Researcher: The target is a RelB/DinJ family antitoxin from a Moraxellaceae type II toxin-antitoxin system: MSTTNYNIRLDQELKDKAFSVLEGYGLTPSQAIKLFLHQVAETNSIPLSFDYQTMPSTNMLEDGDQ

The starting antibody Fv, with heavy (HC) and light (LC) chains each numbered sequentially, is: VH: QVQLVQSGAEVKKPGSSVKVSCKASGGTLRLHRVHWVRQAPGQGLEWMGGILSVLDITDYNQRFKGRVTITADESTSTAYMELSSLRSEDTAVYYCARESDPFNGHGAPDYWGQGTLVTVSS VL: DIVMTQTPLSLSVTPGQPASISCRSSQSLDREYVRTMLHWYLQKPGQSPQLLIYFVSNRASGVPDRFSGSGSGTDFTLKISRVEAEDVGVYYCMQQWKNRLTFGQGTKLEIK

Predicted starting complex, target first:
Amino acid sequence: MSTTNYNIRLDQELKDKAFSVLEGYGLTPSQAIKLFLHQVAETNSIPLSFDYQTMPSTNMLEDGDQ
Amino acid sequence: QVQLVQSGAEVKKPGSSVKVSCKASGGTLRLHRVHWVRQAPGQGLEWMGGILSVLDITDYNQRFKGRVTITADESTSTAYMELSSLRSEDTAVYYCARESDPFNGHGAPDYWGQGTLVTVSS
Amino acid sequence: DIVMTQTPLSLSVTPGQPASISCRSSQSLDREYVRTMLHWYLQKPGQSPQLLIYFVSNRASGVPDRFSGSGSGTDFTLKISRVEAEDVGVYYCMQQWKNRLTFGQGTKLEIK
């Protein structure tokens, strides 16, 4: 099986926040990226929402109100 | 609309094994984590393990200590749970459940199979 | 391991009256950057579990608005504003973390 590498540079704050979310779903960052790419390749679409929603109150937001 | 259809009820003797199937129609299992959950008579729900087959990832509840094997056949959109060294305490209804897509959904199990009764009796 | 404890374990309600079910976790479910993965399921007699509420307070598709969820930290509540006959069954809270699921022991709802 042929494999390849692709490197990306990430802002540290983005990395810390996003990777914590991914691992909360039981996915290492590399697993999450691979799963996303599998979805893109297999569905010929981008599985992202462009309709933004304000997050419900959580400790993470500190504001707590929605 | 996704449906999960499980194999039929089974009666087994102590010490034997059972393999329950869970087939998806109207959608795919390959890109979703599939969980196995059992329910003994009159009891609550107990998580056994799960699989994300596109990445060959399996996870098990340590309570079952190597007695559970979860696999999938991507060509048939079917997940399997095999429980070995059966005991009378393993008498339960066994469910498969598929997670919502974590990217566009919420990641919670929202499609459940109809359940498979496994009876272990001497 | 996180333990999920429900109270009461059994609840008998007159039709049209409210019902409230408590779910308590052995440790806080609040996690940095992550939505609280506390969900509620209903298992009607003879049926598979069905998702009612995800992420503490979001109703799943097709779930009537008489069902609501709330809570944070270790304490979570499912409320039914007006119980109907079709609400009979066993209610489970479920905590999902990483790749694991942990259920409460269930609350059986019956009609008086």

Modeller: Structures and binding changes here are computed rather than measured, reflecting how a model judges each variant's predicted interface.

Researcher: What does HC H106P do in CDR-H3?

Modeller: It ranks lower than the start. The histidine only grazes target Y25, but with proline the complex cannot be placed reliably. Proline may restrict the loop's backbone unfavorably, though there are no contacts to compare.

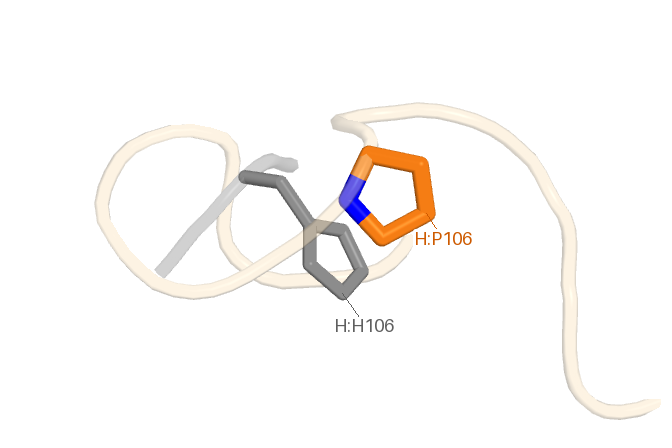
HC H106P, with the old side chain gray and the new one orange; target residues, otherwise blue, are too distant to appear. The close-ups each come from a single predicted structure, whose polar contacts are dashed; some don't hold up in repeat predictions, and the text doesn't count them.

Researcher: And HC R30N, in CDR-H1?

Modeller: The ranking hardly moves, so arginine stays. It packs against target E42 and forms a salt bridge, whereas asparagine scarcely reaches it. New packing, including HC L31 against target E42, may compensate, although HC E74 also brings a like charge near that glutamate.

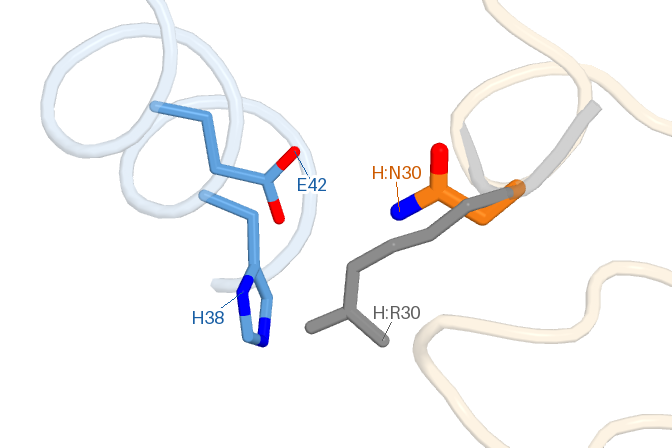
HC R30N beside target H38 and E42.

Researcher: What about LC V34N, in CDR-L1?

Modeller: It is predicted to stabilize the complex and becomes the working design. Valine rests against target V21; in a shifted pose, asparagine hydrogen-bonds to both the backbone and side chain of target S20. The LC E32 backbone also bonds to that serine, and HC L31 gains packing against target E42. An amide, able to donate and accept hydrogen bonds, seems to suit this polar spot on the helix.

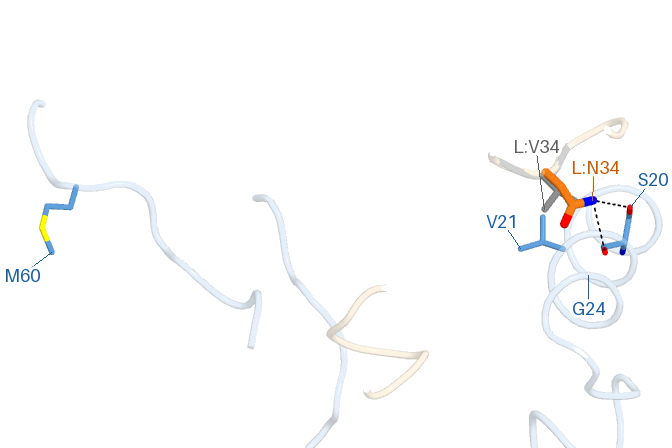
LC V34N with target S20, V21, G24 and M60.

Researcher: How does HC R33L fare in CDR-H1?

Modeller: It is a poorer predicted binder and is dropped. Arginine hydrogen-bonds to the backbone of target Y25 and G26. Leucine has no side-chain donor and finds no lasting contact, which probably explains the decline. The pose also moves, breaking the bond between HC D101 and target Q39.

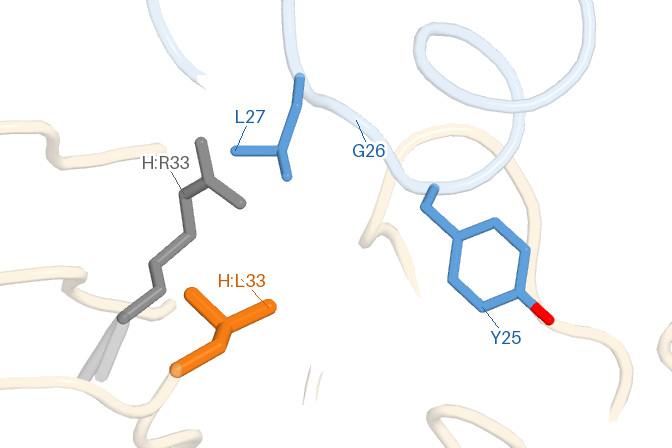
HC R33L with target Y25, G26 and L27.

Researcher: What happens with LC Y33W, in CDR-L1?

Modeller: It ranks about level, so tyrosine remains. Either ring lies against target D16, K17 and S20, and the larger one finds no new partner. The pose shifts and sheds hydrogen bonds to target S20, without an evident net cost.

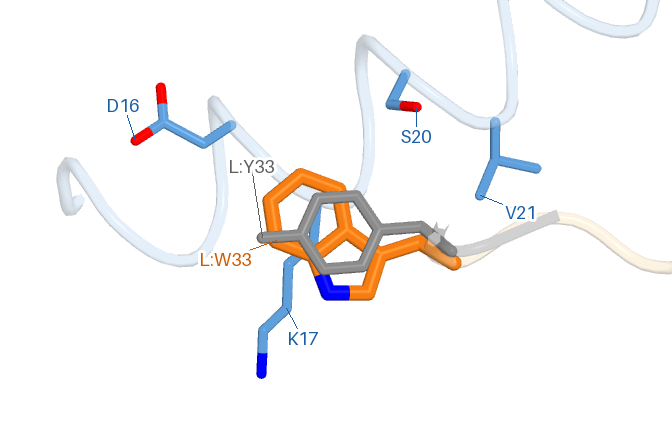
LC Y33W near target D16, K17, S20 and V21, with the old binder overlaid on the new pose.

Researcher: And LC M37R, in the same loop?

Modeller: Predicted stability is essentially unchanged, and methionine stays. Both long side chains pack against target G24 and Y25. Arginine adds a hydrogen bond to the target V21 backbone, and the shifted pose gives LC K98 a salt bridge with target E23. The cost of stripping water from charged groups may cancel those gains.

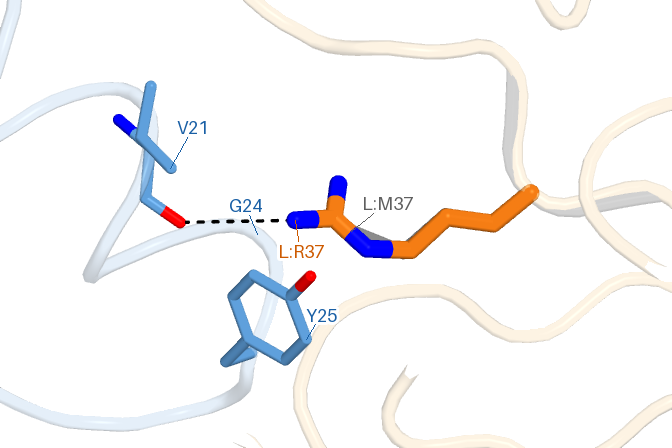
LC M37R near target V21, G24 and Y25, with the old binder overlaid on the new pose.

Researcher: What does LC F55W do in CDR-L2?

Modeller: It makes little difference to the ranking and is not kept. Both rings only brush target Y25, so the extra bulk appears unused. The pose moves, and LC M37 loses its packing against target G24.

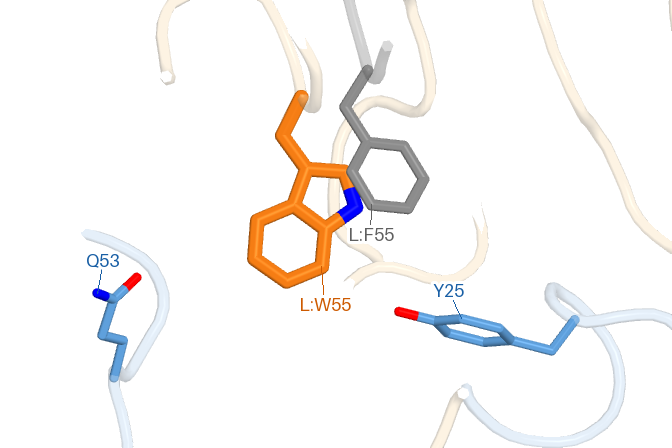
LC F55W with target Y25 and Q53.

Researcher: How about HC R30S, in CDR-H1?

Modeller: This mutation is predicted to destabilize the complex, so it is discarded. The salt bridge to target E42 disappears, and serine holds no contact. As the pose shifts, HC L31, D101 and F103 lose contacts with target E42, Q39 and L35, respectively. Since asparagine is tolerated in the starting design, serine's shorter reach may matter more than the missing charge.

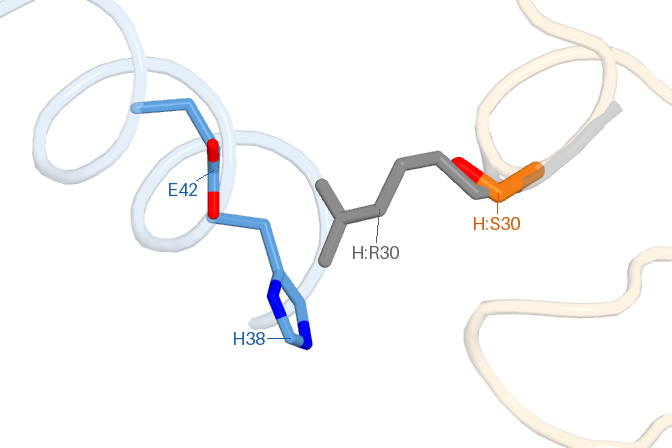
HC R30S beside target H38 and E42.

Researcher: What comes of HC H106N, in CDR-H3?

Modeller: The design ranks lower, and histidine stays. Both residues merely skim target Y25, but the pose changes, and HC F103 and N104 lose packing against target Q39 and P47, respectively. Taken with the proline result, this suggests histidine supports the loop's shape.

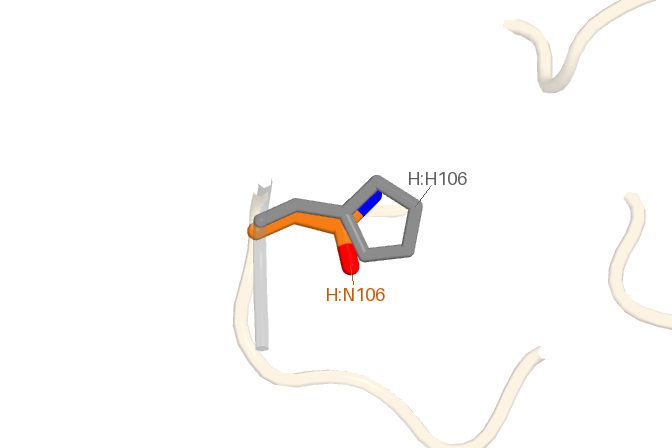
HC H106N, with the old binder overlaid on the new pose and no target residue near enough to draw.

Researcher: And HC L55I, in CDR-H2?

Modeller: It gives a poorer predicted binder and is set aside. Leucine lies against target Q31 and K34, while isoleucine keeps only Q31. The pose shifts, costing contacts with target E42, Q39 and P47 too. Branching closer to the backbone probably fits this helix surface less well.

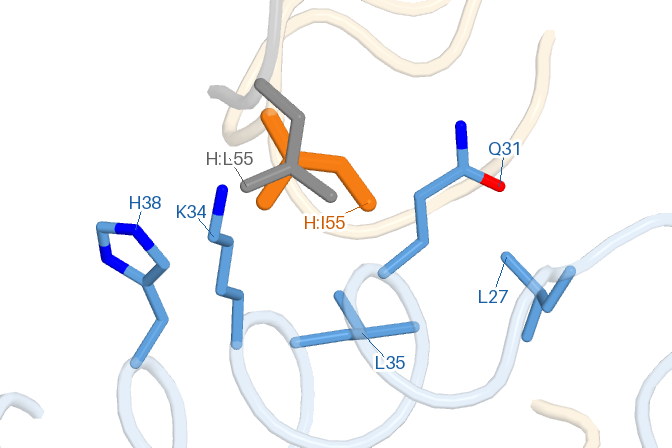
HC L55I among target L27, Q31, K34, L35 and H38.

Researcher: What about LC R31Y, in CDR-L1?

Modeller: It ranks higher and joins LC V34N in the working design. Neither residue holds a target contact, so direct interactions do not explain the result. Elsewhere, HC N104 gains packing against target L48 and a bond to the target S49 backbone, while HC R30 replaces HC L31 in packing against target E42. The effect may be indirect.

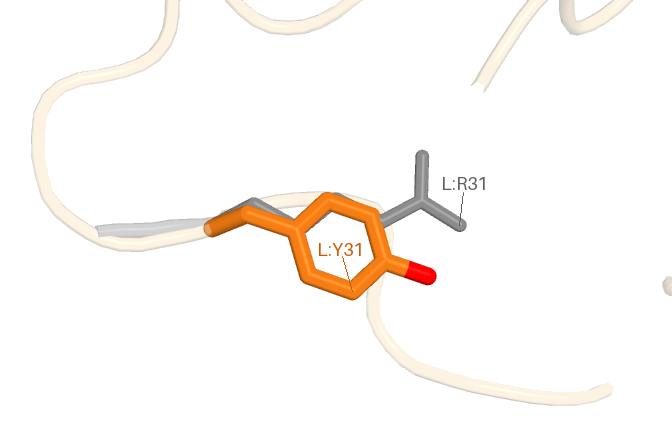
LC R31Y, with no target residue near enough to draw.

Researcher: How does HC R30N fare on this background?

Modeller: Again it ranks about the same, and arginine is retained. This time asparagine hydrogen-bonds to target E42 in place of the salt bridge and packing. HC L31 moves against that glutamate, while the like-charged HC E74 comes close. A positive charge appears dispensable here.

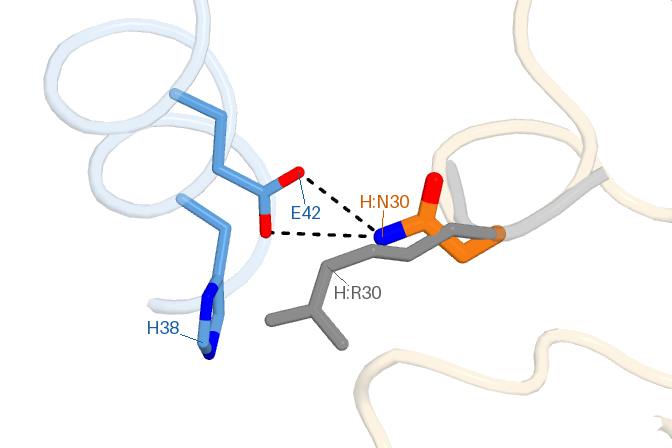
HC R30N with target H38 and E42.

Researcher: And LC N99S, in CDR-L3?

Modeller: Predicted binding holds steady, so the mutation is not adopted. Asparagine lightly touches target G24, Y25 and G26; serine, in a shifted pose, bonds to the target Y25 backbone. That hydrogen bond may simply replace one with water.

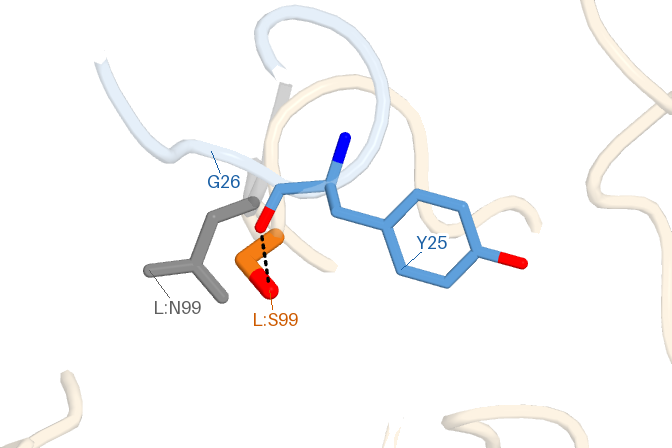
LC N99S near target Y25 and G26, with the old binder overlaid on the new pose.

Researcher: What does HC D101N do in CDR-H3?

Modeller: It yields a better predicted binder and enters the working design. Both residues hydrogen-bond to target Q39, and HC N104 actually loses its bonds to the backbone of target P47 and S49. The contacts therefore do not explain the gain. One possibility is that removing a negative charge eases repulsion from nearby target D63.

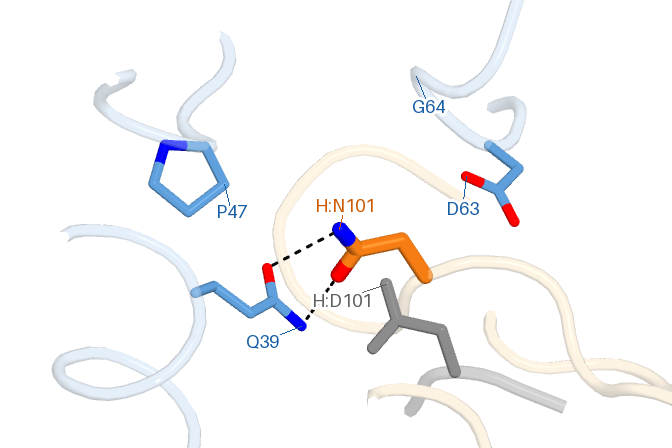
HC D101N with target Q39, P47, D63 and G64.

Researcher: How about LC W97D, in CDR-L3?

Modeller: It is predicted to destabilize the complex, so tryptophan stays. The ring covers target G24, whereas aspartate makes no lasting contact. LC M37's packing and LC K98's backbone bond to that glycine also vanish, despite new packing on target Y25 and G26. Glycine leaves the backbone exposed, which likely suits a broad ring better than a small charged group.

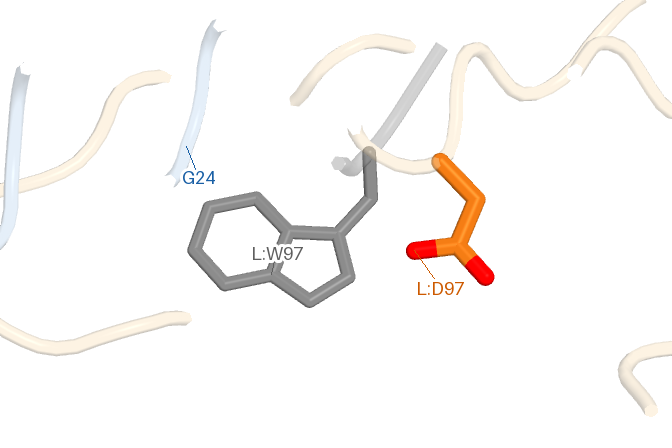
LC W97D beside target G24.

Researcher: What happens with LC M37F, in CDR-L1?

Modeller: It ranks alongside the working design, which stays as it is. Phenylalanine covers target G24 and Y25 as methionine does, and LC F55 settles against that tyrosine. With arginine also tolerated, the position seems to accept various large side chains.

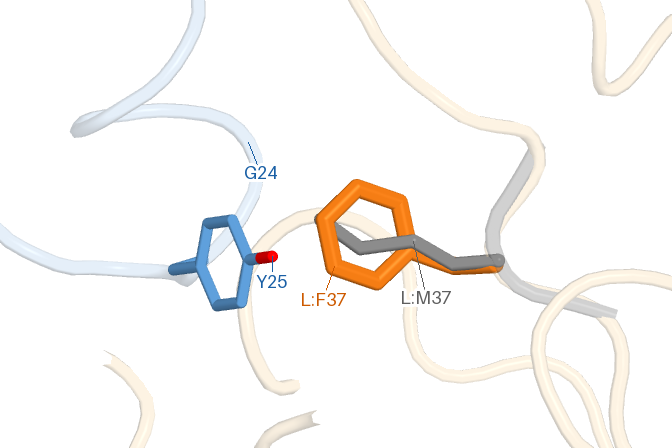
LC M37F with target G24 and Y25.

Researcher: And HC N104L, in CDR-H3?

Modeller: There is no appreciable change in rank, and asparagine is kept. Although the pose shifts, both residues pack against target P47 and L48. On this background, size may count for more than polarity.

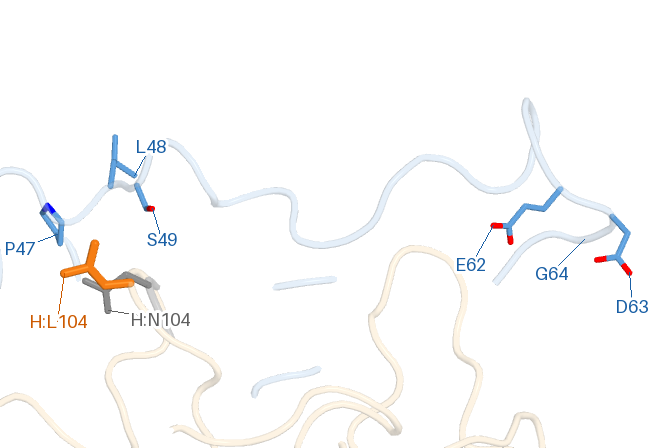
HC N104L near target P47, L48, S49, E62, D63 and G64.

Researcher: Which design is best overall?

Modeller: LC V34N + LC R31Y + HC D101N ranks far higher than the start, with a confidently predicted interface: VH: QVQLVQSGAEVKKPGSSVKVSCKASGGTLRLHRVHWVRQAPGQGLEWMGGILSVLDITDYNQRFKGRVTITADESTSTAYMELSSLRSEDTAVYYCARESNPFNGHGAPDYWGQGTLVTVSS VL: DIVMTQTPLSLSVTPGQPASISCRSSQSLDYEYNRTMLHWYLQKPGQSPQLLIYFVSNRASGVPDRFSGSGSGTDFTLKISRVEAEDVGVYYCMQQWKNRLTFGQGTKLEIK

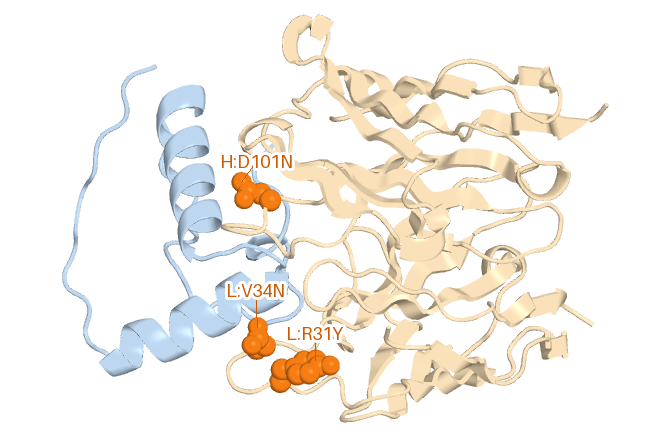
The whole final complex, with the target pale blue, the binder pale orange and the mutated side chains as orange spheres.

Researcher: What does this target want from a binder?

Modeller: The predictions favor hydrophobic packing along the target helix from Q31 to Q39, supplied by HC L31, L52, V54, L55, I57 and F103. Of these, only HC 55 is varied, and leucine outranks isoleucine. Around target G24 to G26, they favor a broad ring at LC 97 and arginine's hydrogen-bond donors at HC 33. They also favor neutral amides at LC 34 and HC 101, facing target S20 and Q39 respectively, and two residues with little or no direct contact, LC Y31 and HC H106.

LC 37 accepts several large side chains, HC 104 takes asparagine or leucine, and HC 30 takes arginine or asparagine. The changes to avoid are serine at HC 30, leucine at HC 33, isoleucine at HC 55, proline or asparagine at HC 106, and aspartate at LC 97. Extra bulk or an added hydrogen bond does not by itself ensure better predicted binding.